User: Which surface does this antibody Fv cover on its target, a ribbon-helix-helix CopG domain-containing protein from Enterobacterales?

Target: MGTSNDHLKFFRLRIDEDIIEKINREAQIKDGMKQDLISDVADWFATQRSKGEIPPRYFASRTCAEYEGIWVRKETAKRIEELAKTDGTNASRVLYTALARYVEKK

Starting Fv: VH: QVQLVQSGAEVKKPGASVKVSCKASGYTFTNPYMHWVRQAPGQGLEWMGRINANDGDTKYAPRLQDRVTMTRDTSTSTVYMELSSLRSEDTAVYYCARFYDGYGMAYWGQGTTVTVSS VL: DVVMTQSPLSLPVTLGQPASISCKSSQSLDDEVLPAELHWFQQRPGQSPRRLIYKVSYRSSGVPDRFSGSGSGTDFTLKISRVEAEDVGVYYCMQSLQGPSTFGQGTRLEIK

Advisor: It covers a mostly helical surface. VH meets the target's loop from Asp31 to Met33, while VL lies against target Asp40, Val41, Trp44 and Tyr102. Numbering is sequential along each chain. All structures and binding effects here are computed, not measured.

User: What does VH T30M + VL K55N do?

Advisor: This candidate is computed to be strongly unfavorable, so the starting design remains the reference, the best so far. VH Thr30 only grazes the target, while VL Lys55 forms a salt bridge with target Asp40. Losing that charge may matter, but no reliable pose emerges and neither change is isolated.

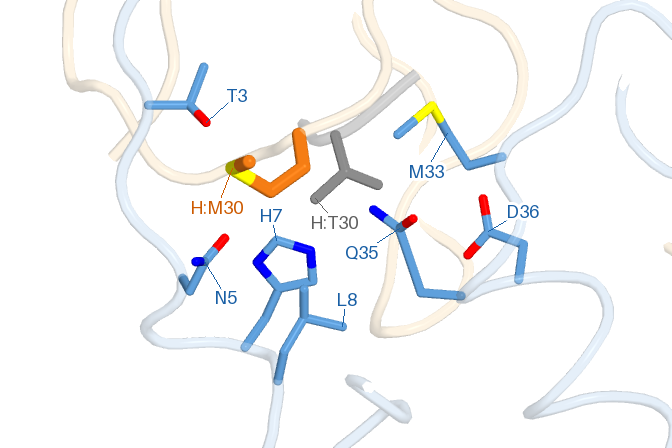
VH T30M is shown near target Thr3, His7, Met33 and Gln35, with the old side chain gray, the new one orange and target residues blue. Each close-up shows one of several predicted models, with close polar atoms joined by dashes; the description keeps to bonds found in a majority of the models.

User: And VL G99K, in CDR-L3?

Advisor: It is computed to be favorable and becomes the reference. Glycine only brushes target Ile29, whereas lysine forms a salt bridge with target Asp31, a plausible source of the gain. The pose also shifts, pairing VL Glu32 with target Lys105 and bringing VL Leu34 against target Leu37.

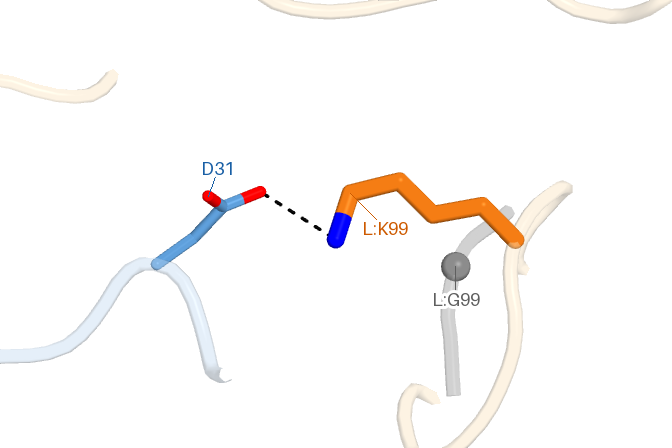
VL G99K is shown with target Asp31, the old binder overlaid on the new pose.

User: What about VL V33I + VL S101Y?

Advisor: The pair is computed to be neutral and is not kept. Isoleucine retains valine's packing against target Trp44, Tyr102 and Lys105 and adds Lys106. Tyrosine skims target Lys30 and Asp31, where serine has no lasting contact. The pose shifts and the VL Glu32 salt bridge disappears, perhaps cancelling any gain.

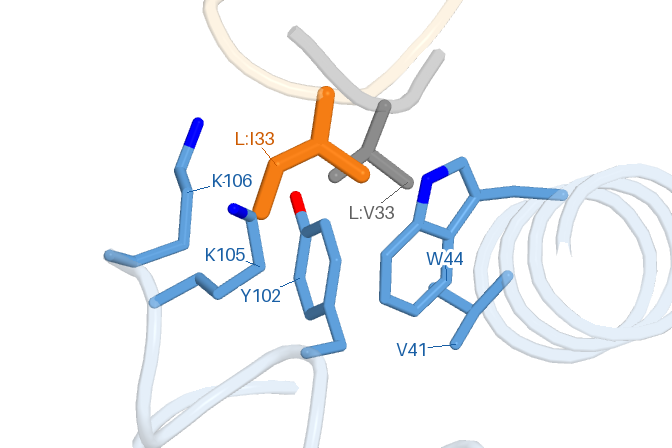
VL V33I is shown with target Trp44, Tyr102, Lys105 and Lys106.

User: How does VH Y27N + VH Y103W fare?

Advisor: The effect is computed to be neutral, so the reference stays. VH position 27 loses only a faint contact with target Thr3. In CDR-H3, Tyr103 packs against target His7, Leu8 and Arg73 and hydrogen bonds to the His7 and Leu8 backbone. Tryptophan simply rests against Ser4 and His7, suggesting those bonds are dispensable.

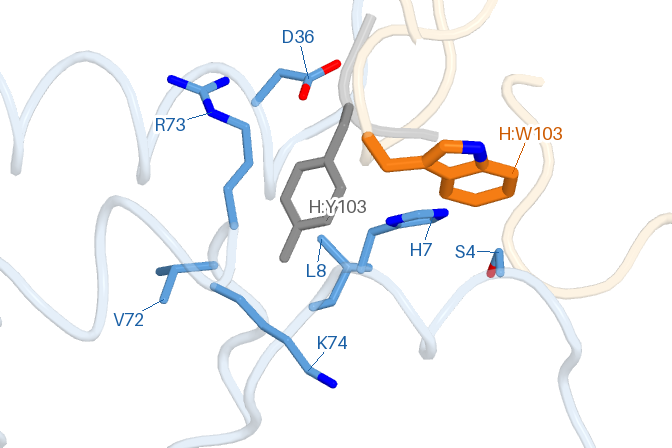
VH Y103W is shown with target Ser4, His7, Leu8 and Arg73.

User: And VL V33I alone?

Advisor: Alone, it is computed to be neutral and is set aside. The longer side chain again adds target Lys106 to valine's contacts, but VL Glu32 lets go of target Lys105, and VL Leu34 of target Leu37. Valine seems to supply enough hydrophobic bulk.

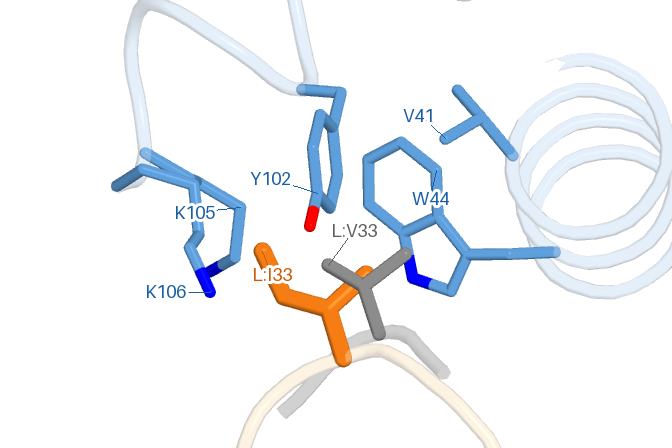
VL V33I is shown beside target Val41, Trp44, Tyr102, Lys105 and Lys106.

User: What happens with VL P35G, in CDR-L1?

Advisor: That change is computed to be unfavorable and is dropped. Proline rests against target Asp40, while glycine makes no stable contact. The pose moves, putting VL Asp31 near the similarly charged target Glu26. Glycine's flexibility may also loosen the loop.

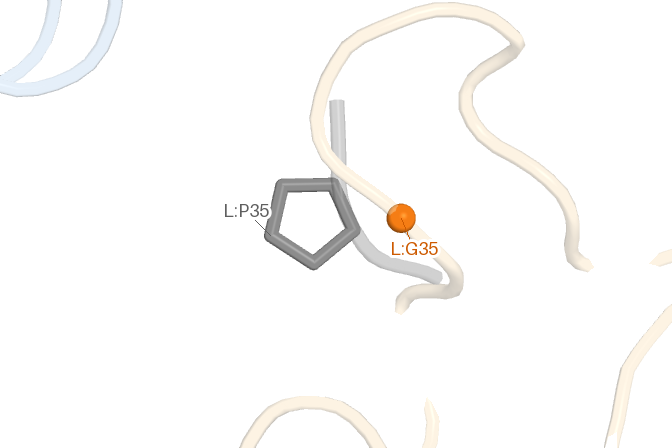
VL P35G is shown with the old binder overlaid on the new pose and no target residue near enough to draw.

User: And VL V33I + VL A36P?

Advisor: Together they are computed to be neutral, leaving the reference in place. Isoleucine once more extends valine's reach to target Lys106, and neither alanine nor proline at VL position 36 consistently meets the target.

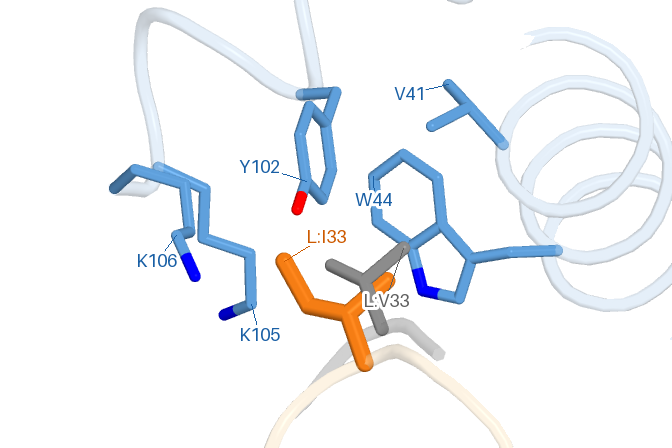
VL V33I is shown among target Trp44, Tyr102, Lys105 and Lys106.

User: What comes of VH Y103L + VL L34Y?

Advisor: This candidate is computed to be favorable, and both changes join VL G99K in the reference. VL Leu34 lies against target Lys30, Leu37, Asp40 and Tyr102. In a shifted pose, tyrosine keeps those, adds Glu26 and Val41, and hydrogen bonds to Tyr102. A ring with a polar tip plausibly suits this partly hydrophobic, partly charged patch. VH Leu103 still touches target His7 and Arg73, without tyrosine's hydrogen bonds. This comparison cannot divide the credit.

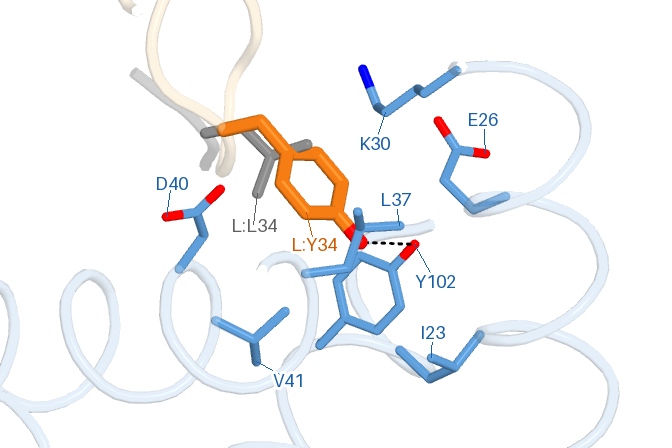
VL L34Y is shown with target Glu26, Lys30, Leu37, Asp40, Val41 and Tyr102.

User: How about VH D101I, in CDR-H3?

Advisor: It is computed to be strongly unfavorable and is discarded. Aspartate hardly reaches target Thr3, whereas isoleucine presses against target Ala27, Lys30, Gly32, Asp36 and Leu37. The pose shifts, parting VH Leu103 from target His7 and VL Val33 from target Val41. The added packing may come at the expense of the overall fit.

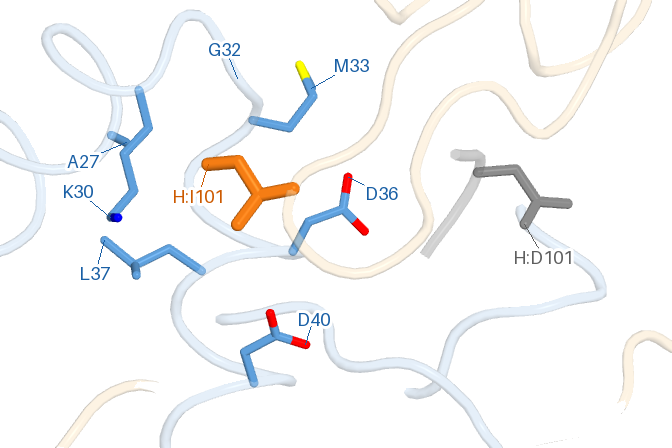
VH D101I is shown with target Ala27, Lys30, Gly32, Asp36 and Leu37, the old binder overlaid on the new pose.

User: What does VH F29Q do in CDR-H1?

Advisor: The swap is computed to be neutral and is not adopted. Phenylalanine just grazes target Gly2 and glutamine has no regular partner, so this position appears peripheral.

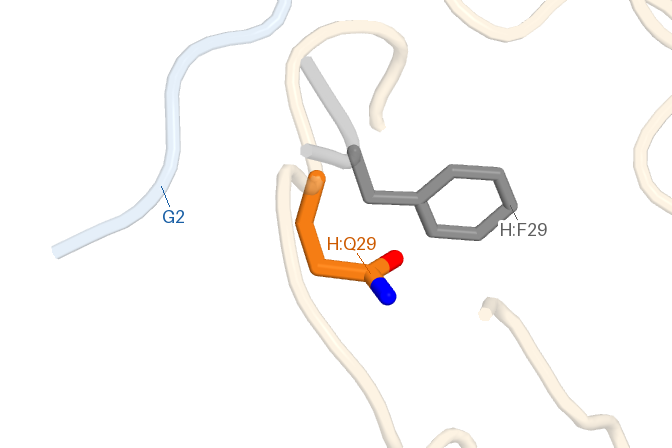
VH F29Q is shown with target Gly2.

User: And VH Y27R, in the same loop?

Advisor: This too is computed to be neutral, and the reference holds. Tyrosine's slight touch on target Gly2 goes, and arginine finds nothing lasting to pair with.

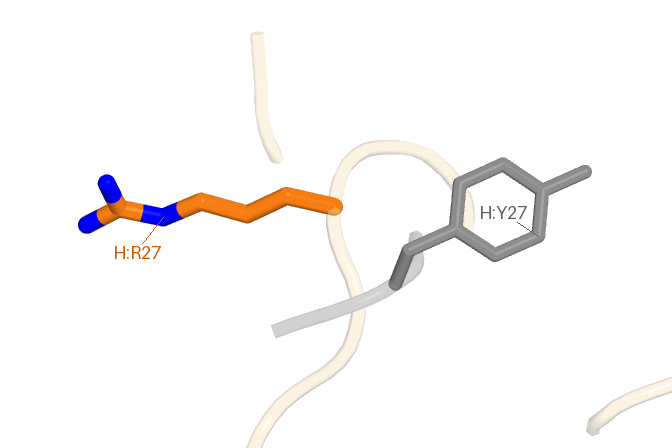
VH Y27R is shown with no target residue near enough to draw.

User: What about VL Y34W?

Advisor: Tryptophan is computed to be unfavorable, so tyrosine stays. The larger ring touches the same target residues but hydrogen bonds to Glu26 instead of Tyr102. Ring size or placement of the polar group therefore seems to matter, beyond being aromatic.

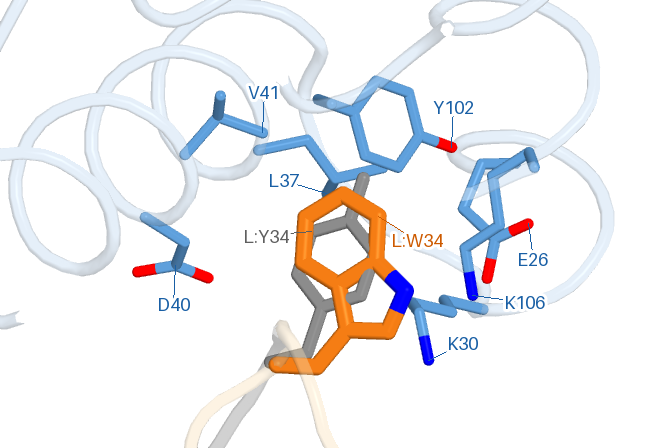
VL Y34W is shown with target Glu26, Lys30, Leu37, Asp40, Val41 and Tyr102.

User: And VH G104R, in CDR-H3?

Advisor: It is computed to be favorable and enters the reference. Neither glycine nor arginine steadily touches the target, so direct contacts do not explain this. The effect may be indirect: the VH Gly102 backbone gains a hydrogen bond to target Asp36, and VL Lys99 gains one to the backbone of target Ile29.

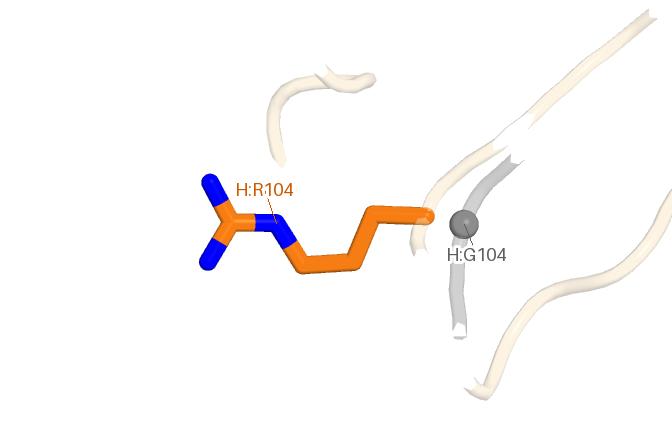
VH G104R is shown without target residues, none being close enough.

User: How does VH N31D + VL Y34L compare?

Advisor: The combination is computed to be unfavorable and is not kept. VH position 31 lies against target Met33 either way. Leucine at VL position 34 keeps only target Leu37 and Tyr102 from tyrosine's broad patch and loses the hydrogen bond. That is the likelier cause, though the pair does not isolate it.

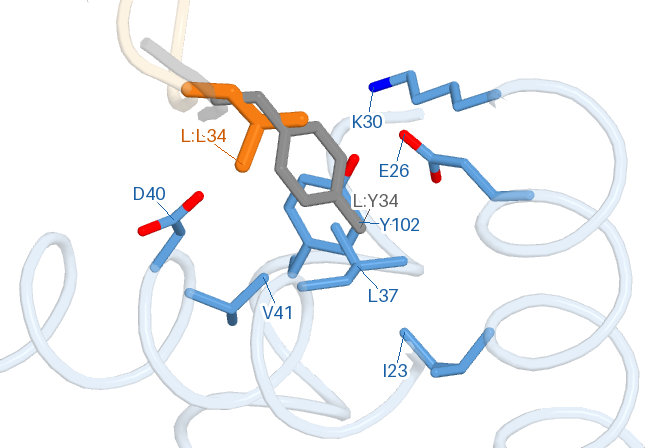
VL Y34L is shown with target Glu26, Lys30, Leu37, Asp40, Val41 and Tyr102.

User: What happens with VH Y33N, in CDR-H1?

Advisor: Asparagine is computed to be unfavorable, and the reference is unchanged. Like tyrosine it packs against target Asp31, and it adds a hydrogen bond to that residue's backbone, but VL Lys99 loses its bond to target Ile29. The ring may offer a fit that a small polar group cannot.

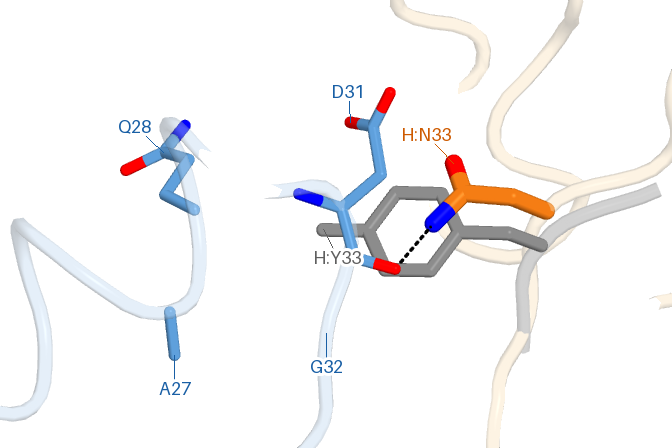
VH Y33N is shown with target Ala27, Gln28, Asp31 and Gly32.

User: And VH Y33K?

Advisor: Lysine is computed to be strongly unfavorable and is also dropped. It keeps the packing against target Asp31 and adds a salt bridge, yet VL hydrogen bonds to target Ile29 and Trp44 vanish, and VH Asp101 approaches the likewise negative target Asp36. Again, a polar gain seems not to replace the ring.

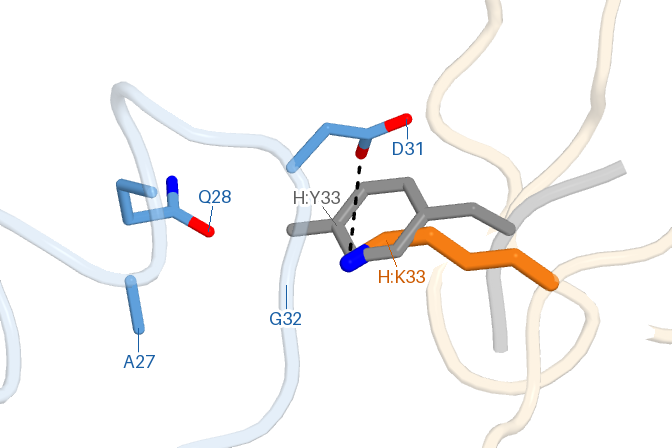
VH Y33K is shown beside target Ala27, Gln28, Asp31 and Gly32.

User: What about VL P35R?

Advisor: This candidate is computed to be strongly unfavorable, so proline remains. Its packing against target Asp40 gives way to a hydrogen bond from the arginine's backbone. The shifted pose loses the bonds to target Ile29 and Trp44 and puts VL Lys55 near target Arg73, both positive. Taken with glycine, this suggests proline's rigidity holds the loop in place.

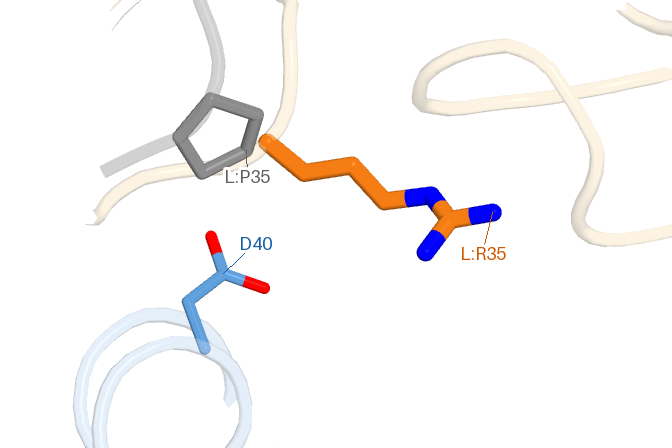
VL P35R is shown with target Asp40.

User: And VL Y34L alone?

Advisor: By itself it is computed to be strongly unfavorable and is rejected. Leucine touches target Asp40, Val41 and Tyr102 but gives up Glu26, Lys30, Leu37 and the Tyr102 hydrogen bond. CDR-H3 also loses contacts with target His7 and Asp36. This isolates tyrosine's value in the reference, though why the penalty is milder alongside VH N31D is unclear.

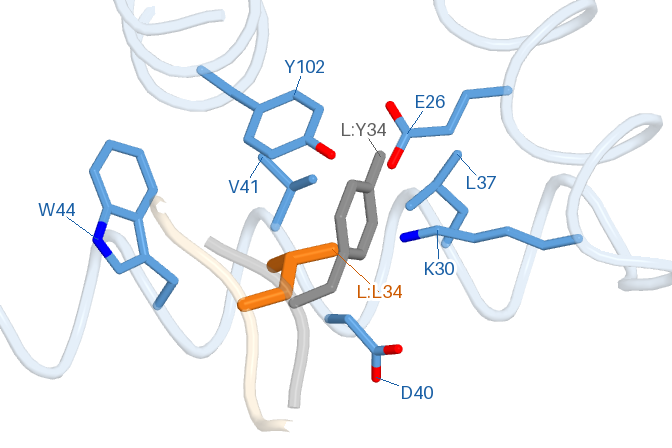
VL Y34L is shown among target Glu26, Lys30, Leu37, Asp40, Val41 and Tyr102.

User: Which design is best overall?

Advisor: The one carrying VH Y103L + VH G104R + VL L34Y + VL G99K is computed to be far more favorable than the start, with a confidently predicted interface.

Final Fv: VH: QVQLVQSGAEVKKPGASVKVSCKASGYTFTNPYMHWVRQAPGQGLEWMGRINANDGDTKYAPRLQDRVTMTRDTSTSTVYMELSSLRSEDTAVYYCARFYDGLRMAYWGQGTTVTVSS VL: DVVMTQSPLSLPVTLGQPASISCKSSQSLDDEVYPAELHWFQQRPGQSPRRLIYKVSYRSSGVPDRFSGSGSGTDFTLKISRVEAEDVGVYYCMQSLQKPSTFGQGTRLEIK

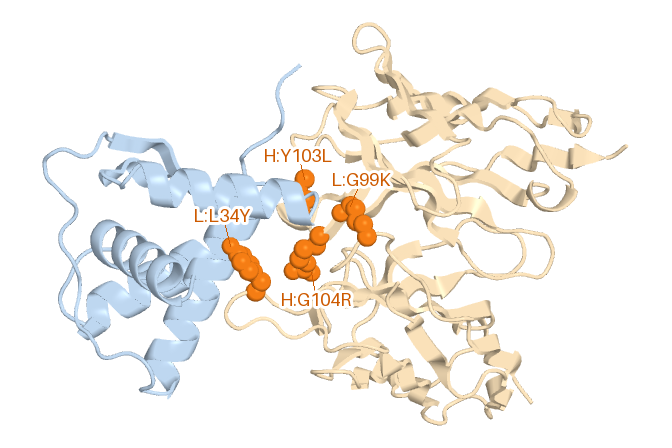
The whole final complex is shown with the target pale blue, the binder pale orange and side chains that differ from the start as orange spheres.

User: So what does this target want from a binder?

Advisor: On the helical surface, the predictions favor tyrosine at VL position 34, packed broadly and hydrogen bonded to target Tyr102. Beside it they favor valine or isoleucine at VL position 33, against target Trp44, and proline at VL position 35, against target Asp40, which also pairs with VL Lys55.

Around target Asp31, the favored arrangement has positive charges from VL Lys99 and VH Arg50 and a ring from VH Tyr33, with VH Asn31 on nearby target Met33. In CDR-H3, VH position 103 appears to accept leucine or an aromatic side chain against target His7, and arginine is favored at VH position 104, probably indirectly.

The predictions disfavor leucine or tryptophan at VL position 34, glycine or arginine at VL position 35, asparagine or lysine at VH position 33, isoleucine at VH position 101, and the pair VH T30M + VL K55N. An added contact seems to help only when the rest of the interface accommodates it.